The target is a bacterial AraC family transcriptional regulator, or possibly one domain of it: MAKTDEVVSAKMIPVVQGIVDWIEAHIFDTLSVSAIAKKSGYSHWYFQRQFAMVTGCTLASYVSRRKMTIATIYLTQTQASIQSISQCLGYEGQAAFCRTFHRHFGMSPTRYRRDTPGKESNLQYPLRVGIEIEQERRSAAAAADRDQRMVFGVMTRRAPT

The starting minibinder is: QSLSERLQFIFNALMKAKQTYKKAKKSSNGESSPEEIEEAKERIKKLQRDLQILAEALEEQQEENQ

Structure prediction before any mutation:
């Protein structure tokens, strides 16, 4: 029997959702990927792999995208300095924040504030990892009785890209 | 807007609280009492929670408008 873990474990979906919820409750704290993975109760490697398979992005990338999305709120909804925003989001310095922001949005935070007055694409909202995977499997294979239980979640309720 | 004005106020207060804590912790090596340092830390934590709540509300508002 194949022992590869290439298939998303259905029981990991609620675990991943729980970790996403915990990240959102603590997004302004200093967060390390290893500390977050530890919250899952699984090994660091296994959880990060399952997170990526369930969500389509790495744990580190999700956290970074979330902080960058929150940064756009500060940029467009306040007059806070770039330095203050970087400090609030736990970046070591303004330069690191600005590099990450530019990598994510293709422009500096200062230009973003000037040119993007509150409407935006490329945002990462909190993920809602659905249970629709299990329902889709049941409706498609209600009478079928096979060894494999491949279930794949396609998307959250929102799919901004 | 009311939420964004409140966010700006909390953001400013948090930055000032962090400055106060940094000065109290480092200044005069013991001029600040342990109670003063702990109070500053609690102030920062409260403001961080308030900031999170307001930012989350604005994010939800933005998400609904997408």
């Amino acid at each position: 029997m194949a022992k590869t873990d290439e298939v998303v474990s259905a029981k990991m979906i609620p675990v991943v959702q729980g970790i996403v919820d915990w990240i959102e409750a603590h997004i302004f704290d200093t967060l390390s990927v290893s500390a977050i993975a530890k919250k899952s109760g699984y090994s660091h490697w296994y959880f990060q792999r399952q997170f990526a398979m369930v969500t389509g992005c790495t744990l580190a990338s999700y956290v970074s995208r979330r902080k960058m999305t929150i940064a756009t709120i500060y940029l467009t909804q306040t007059q806070a300095s770039i330095q203050s925003i970087s400090q609030c989001l736990g970046y070591e310095g303004q330069a690191a924040f600005c590099r990450t922001f530019h990598r994510h949005f293709g422009m500096s935070p200062t230009r973003y504030r000037r040119d993007t007055p509150g409407k935006e694409s490329n945002l990462q909202y909190p993920l809602r990892v659905g249970i629709e995977i299990e329902q889709e499997r049941r409706s498609a294979a209600a009478a079928a009785d096979r060894d494999q239980r491949m279930v794949f979640g396609v998307m959250t309720r929102r799919a901004p890209t | 807007q009311s939420l964004s004005e409140r966010l700006q106020f909390i953001f400013n207060a948090l930055m000032k609280a962090k400055q106060t804590y940094k000065k109290a912790k480092k200044s005069s090596n013991g001029e600040s009492s342990p109670e003063e340092i702990e109070e500053a830390k609690e102030r920062i934590k409260k403001l961080q929670r308030d900031l999170q709540i307001l930012a989350e509300a604005l994010e939800e508002q933005q998400e609904e408008n997408q």

Every structure here, and every gain, loss or tie in binding, is a computed estimate rather than a measurement.

## Positions 14 and 63

Our first mutant changes the binder's L to A at position 14 and E to G at position 63. L14, in helix 1, grazes target C88, while E63, in helix 2, rests against target Y125.

On this prediction, the pair would make binding weaker. The mutant cannot be placed reliably on the target. Both side chains shrink, and glycine tends to loosen a helix, but we cannot single out either substitution.

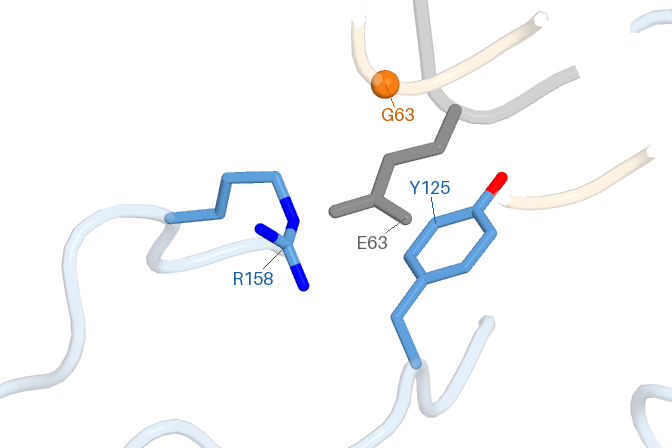
E to G at position 63, overlaid on the parent's pose near target Y125 and R158, with the old side chain gray, the new one orange and target residues blue. Here and below, any dashes link polar atoms that lie close in one sampled model; some don't hold up in repeat predictions, and the text doesn't count them.

## Position 14

Now we change only L to K at position 14, where the leucine just reaches target C88.

With this substitution, the modelled binder appears to hold the target less tightly. K14 touches C88 and hydrogen-bonds to its backbone, and binder K18 bonds to the backbone of target Q87. However, binder L51 loses target Y74, so the new polar contacts may come at the cost of hydrophobic packing.

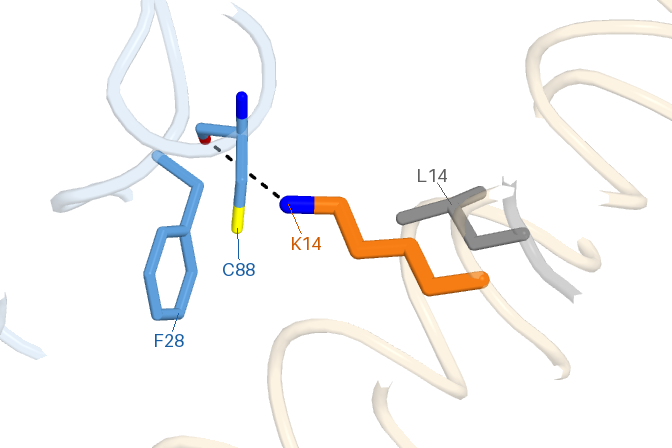
L to K at position 14, with target F28 and C88.

## Positions 7 and 11

Here we make L to R at position 7 and F to H at position 11, both in helix 1. L7 lies against target Y74 and T78, and F11 nestles among target Y74, A80, S84, I85 and C88.

For this mutant, predicted affinity falls sharply relative to the parent sequence, and no dependable pose emerges. Burying charged or polar groups against this largely nonpolar patch is probably costly, though we cannot divide the loss between them.

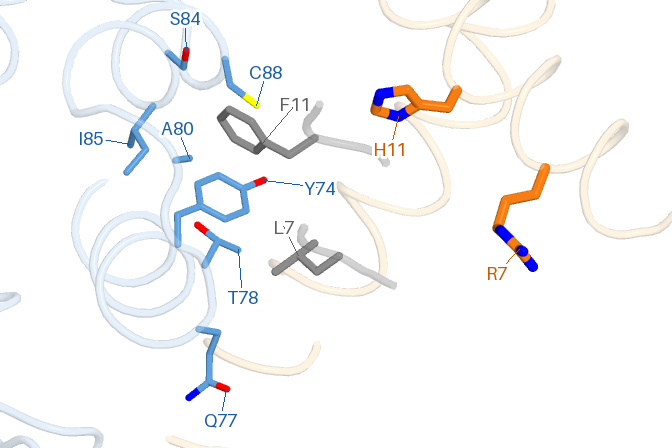
L to R at position 7 and F to H at position 11, overlaid on the parent's pose near target Y74, T78, I85 and C88.

## Positions 18 and 62

Next come K to A at position 18 and Q to M at position 62. K18 brushes target Q87 and C88, while Q62 touches target L123 and hydrogen-bonds to target Y125.

When these enter the parent sequence, computed binding weakens. The mutant's placement is uncertain. Methionine cannot reproduce glutamine's hydrogen bonding, which may matter, but the shortened side chain at 18 could also contribute.

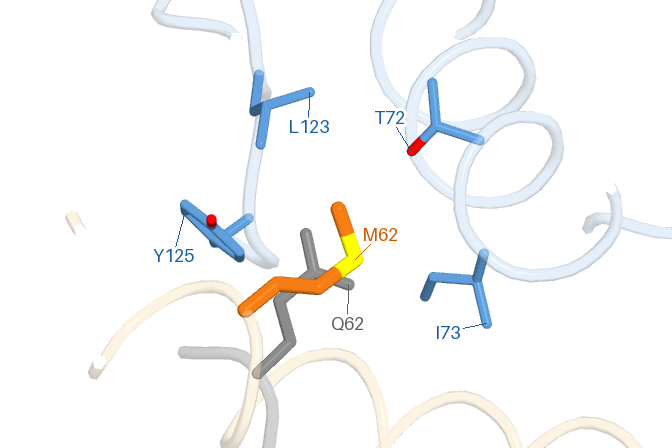
Q to M at position 62, with target T72, I73, L123 and Y125.

## Position 63

Consider E to K at position 63, reversing the charge of a side chain that leans on target Y125.

Compared with the parent sequence, this mutant ranks far higher for predicted binding. K63 still lies against Y125 and adds a backbone hydrogen bond to it. Next door, binder Q62 gains a hydrogen bond to target T72 and contact with target I73. The end of helix 2 seems better seated, perhaps because lysine's long chain and positive charge suit an aromatic neighbor. We carry K63 forward.

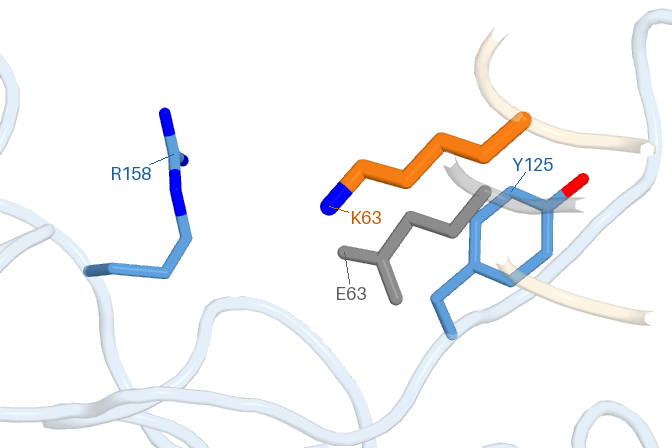
E to K at position 63, with target Y125 and R158.

## Position 15

Back in helix 1, we try M to L at position 15. In the current parent, the methionine touches target S84.

The prediction is that this would make binding much weaker. L15 actually reaches further, touching target S84, Q87 and C88, but binder Q8 loses target T78 and binder Q62 loses target I73. Branched leucine may shift the helix where flexible methionine fits easily.

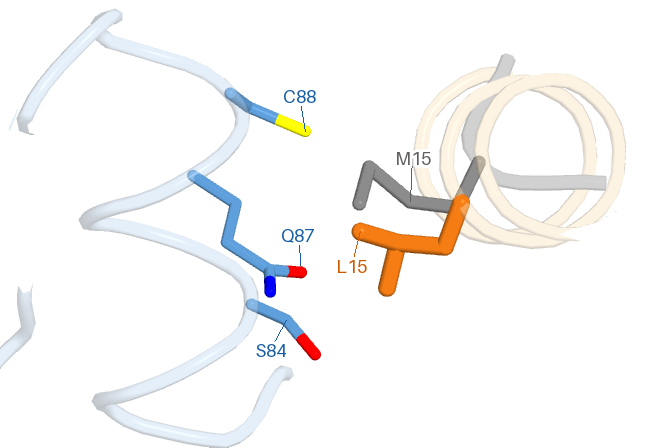
M to L at position 15, with target S84, Q87 and C88.

## Position 14 again

This mutant has L to I at position 14, replacing the leucine that skims target C88 with its isomer.

With isoleucine, the binder appears in the model to bind far less tightly. I14 has no stable target contact. Far away, binder Q62 loses target I73, and binder K63 loses its backbone bond to target Y125. The local contacts do not explain so large an effect.

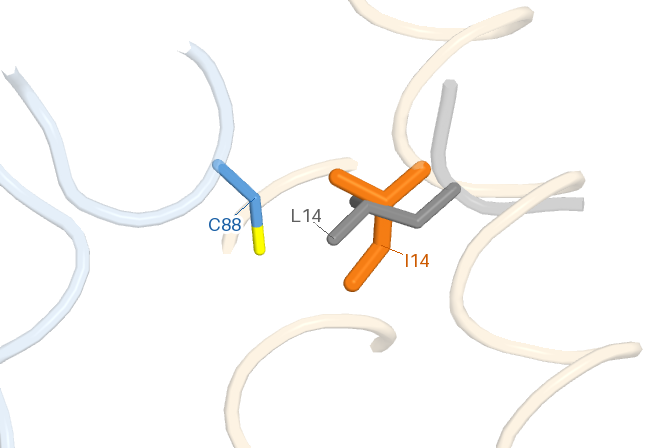
L to I at position 14, with target C88.

## Positions 48 and 52

In helix 2, we combine Q to L at position 48 with Q to V at position 52. Both glutamines rest against target F28.

This mutant's predicted affinity is greatly reduced relative to the parent sequence, and its pose cannot be trusted. Nonpolar side chains might seem natural beside a phenylalanine, but glutamine's reach or polar tip may be useful here. We cannot tell at which position.

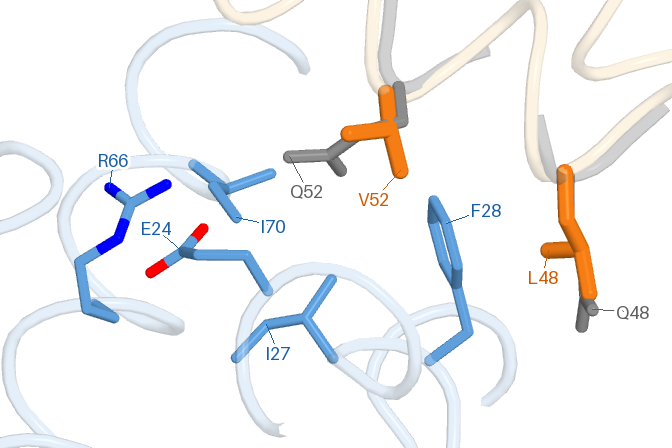
Q to L at position 48 and Q to V at position 52, overlaid on the parent's pose near target E24, I27 and F28.

## Position 11

Now take F to L at position 11, where the ring contacts target Y74, A80, S84, I85 and C88.

When leucine is introduced, predicted binding is essentially unchanged. L11 keeps only Y74 and C88, while binder Q8 trades target T78 for Q79 and A80, perhaps compensating. A smaller hydrophobic residue seems adequate here, but without a gain we keep F11.

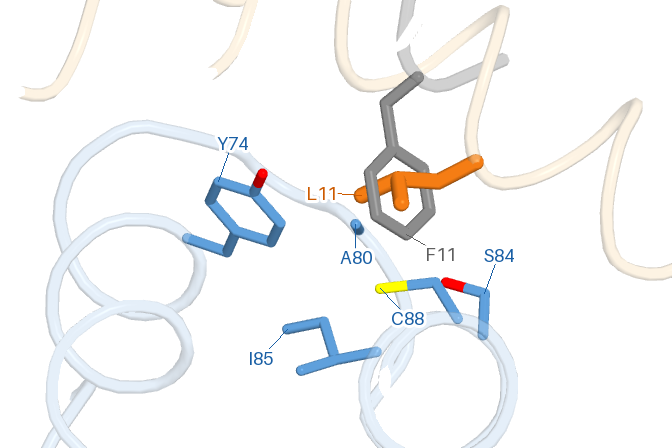
F to L at position 11, with target Y74, A80, S84, I85 and C88.

## Positions 18 and 58

We pair K to M at position 18 with L to I at position 58. K18 sits at the fringe of target Q87 and C88, and L58 lies against target I73 and Q77.

Set against the parent sequence, this mutant ranks higher for computed binding. M18 settles against Q87, and I58 keeps leucine's partners. Binder Q52 gains a hydrogen bond to target E24, although binder Q62 loses target T72, I73 and L123. Closer packing may be responsible, but neither substitution is tested alone. Both join the parent sequence.

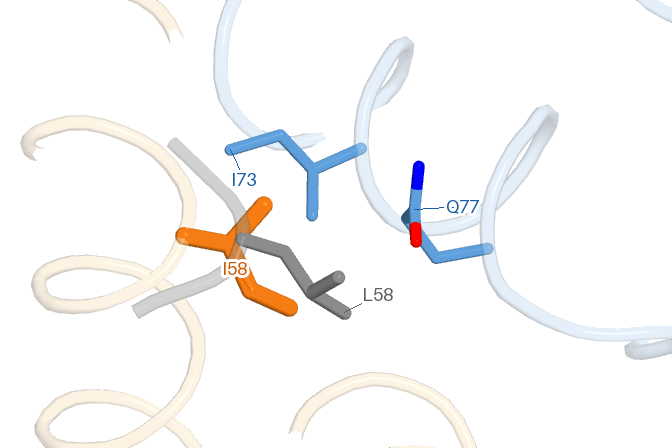
L to I at position 58, with target I73 and Q77.

## Position 52

Our next substitution is Q to L at position 52. The glutamine hydrogen-bonds to target E24 and touches target F28.

By this estimate, the change would make binding much weaker. L52 makes only glancing contact with target E24, A25, I27 and F28. In this parent, leucine seems to give up a hydrogen bond without gaining firm packing in return.

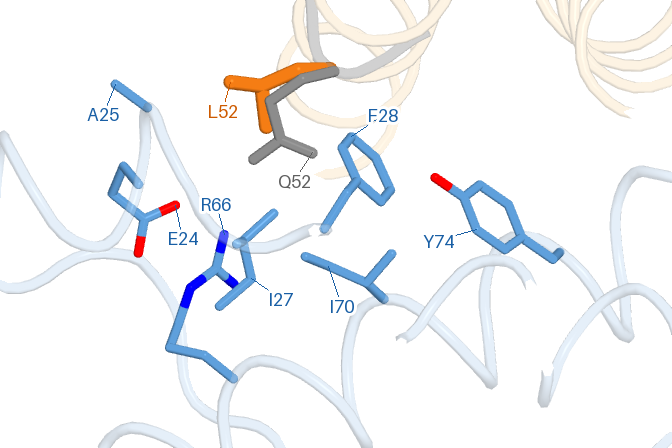
Q to L at position 52, with target E24, A25, I27 and F28.

## Positions 48 and 53

Here we have Q to F at position 48 and I to H at position 53. Q48 touches target F28, while I53 has no lasting target contact.

With both, the binder is predicted to hold the target far less tightly. F48 spreads across target I27, F28 and C88, H53 stays out of contact, and binder L51 loses F28. The bulky ring may displace L51, though H53 could also disturb the binder itself.

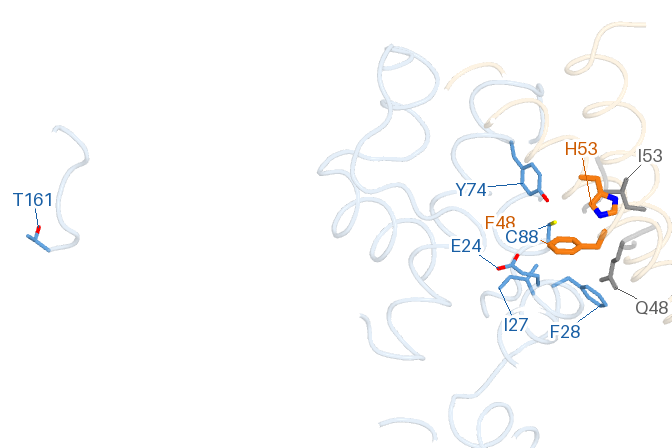
Q to F at position 48 and I to H at position 53, with target I27, F28 and C88.

## Position 51

We turn to L to M at position 51, where leucine lies against target F28 and Y74.

For this mutant, modelled affinity decreases relative to the parent sequence. M51 keeps both partners, and binder Q52 shifts its hydrogen bond to the backbone of target E24. Leucine's compact shape may fit the aromatic rings better, though the contacts offer little explanation.

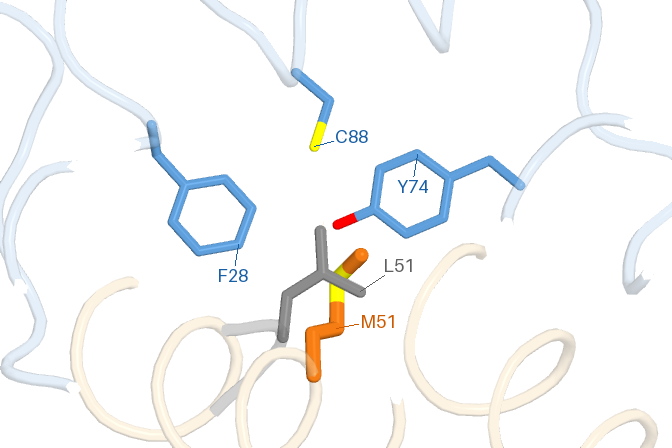
L to M at position 51, with target F28, Y74 and C88.

## Positions 51 and 56

Now L to M at position 51 comes with E to H at position 56. L51 touches target F28 and Y74, while E56 sits near target E24, another negative charge.

When the pair is introduced, expected binding stays about the same. M51 retains its partners, and H56 touches and hydrogen-bonds to E24. Since M51 alone is unfavorable, H56 probably offsets it by replacing repulsion with attraction. Neither is carried forward.

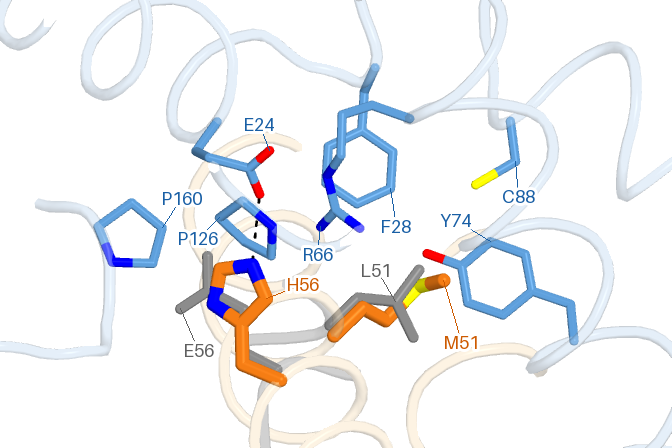
L to M at position 51 and E to H at position 56, with target E24, F28 and Y74.

## Positions 4 and 51

This mutant carries S to M at position 4 and L to A at position 51. S4 touches and hydrogen-bonds to target Q77, and L51 contacts target F28 and Y74.

Benchmarked against the parent sequence, it ranks far lower for predicted binding. M4 touches Q77 without the hydrogen bond, and A51 keeps Y74 but no longer reaches F28. Either loss, or both, could be responsible.

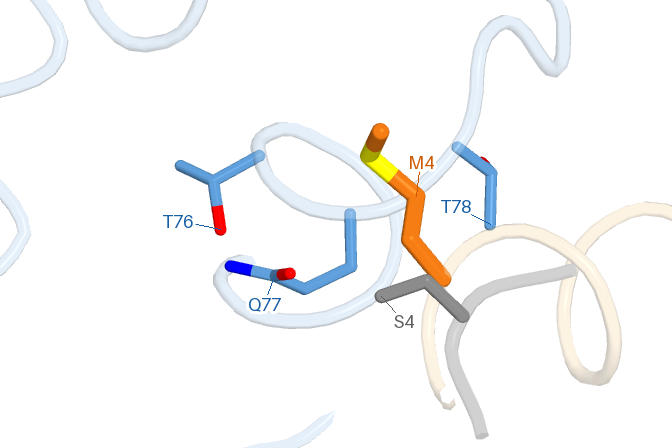
S to M at position 4, with target T76, Q77 and T78.

## Positions 4 and 14

We try S to T at position 4 with L to V at position 14. S4 hydrogen-bonds to target Q77, and L14 lightly touches target C88.

On this prediction, binding would be little different. Threonine retains a hydroxyl and the bond to Q77, while V14 makes no consistent target contact. Valine's tolerance here argues against simply blaming side-chain branching for the earlier isoleucine result. The parent sequence stays.

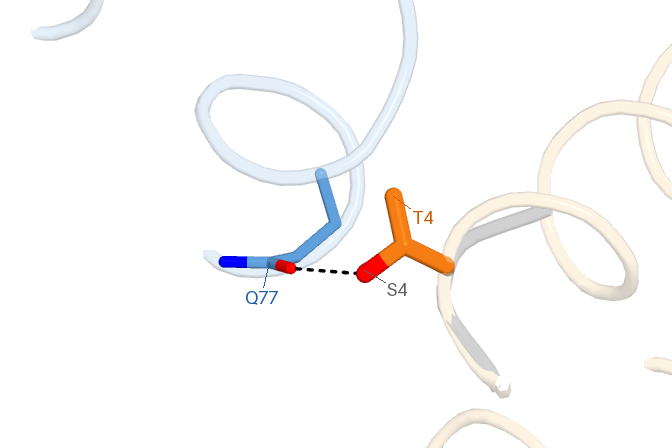
S to T at position 4, with target Q77.

## Positions 52 and 55

Here Q to L at position 52 accompanies A to I at position 55. Q52 bonds to target E24 and touches target F28, while little A55 scarcely reaches target I73 and Y74.

With this pair, the modelled binder appears to bind more tightly. I55 fits against target F28, I70 and Y74, and L52 now rests on F28. Binder Q62 regains its hydrogen bond to target Y125, and binder E56 no longer crowds E24. Because L52 alone is strongly unfavorable in the same parent, I55 likely makes the difference, filling a hydrophobic gap and perhaps seating L52. We keep both.

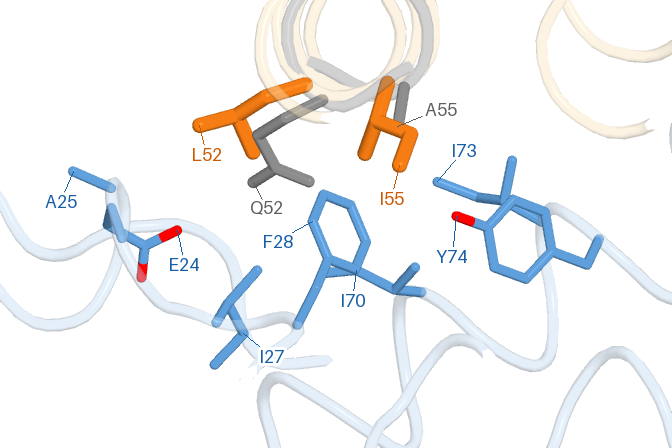
Q to L at position 52 and A to I at position 55, with target E24, F28, I70 and Y74.

## What this target wants

The best design overall carries K63, M18, I58, L52 and I55. It has a confidently modelled interface and is predicted to bind far better than the starting design.

Its sequence is: QSLSERLQFIFNALMKAMQTYKKAKKSSNGESSPEEIEEAKERIKKLQRDLLILIEAIEEQQKENQ

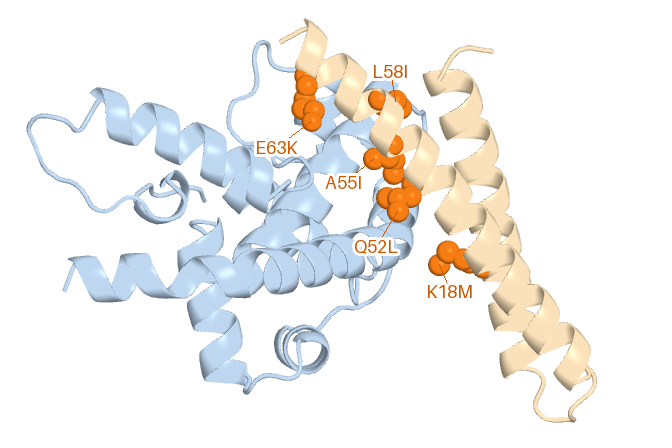
The final complex, with the target pale blue, the binder pale orange and side chains that differ from the start as orange spheres.

The predictions favor a hydrophobic core around target F28, I70, I73 and Y74. Binder helix 2 supplies L51, I55 and I58, with L52 favored only alongside I55. Helix 1 adds L7, F or L at position 11, and flexible M15, extending the interface toward target S84 and C88. M18 is favored in company with I58.

Around that core, the models favor a small hydroxyl side chain at binder position 4 for target Q77, and lysine at 63 against target Y125. They also retain binder Q8 bonding to the backbone of target Q79, Q48 against target F28, Q62 bonding to Y125, and the salt bridge from binder E59 to target R66.

The predictions argue against making binder positions 7 and 11 polar together, replacing L51, or putting leucine at 15 or lysine or isoleucine at 14. Hydrophobic replacements at 48 fare poorly, though only pairs are tested, and an acidic residue near target E24 is probably best avoided. Extra contacts alone are a poor guide, since several mutants gain them while losing predicted affinity.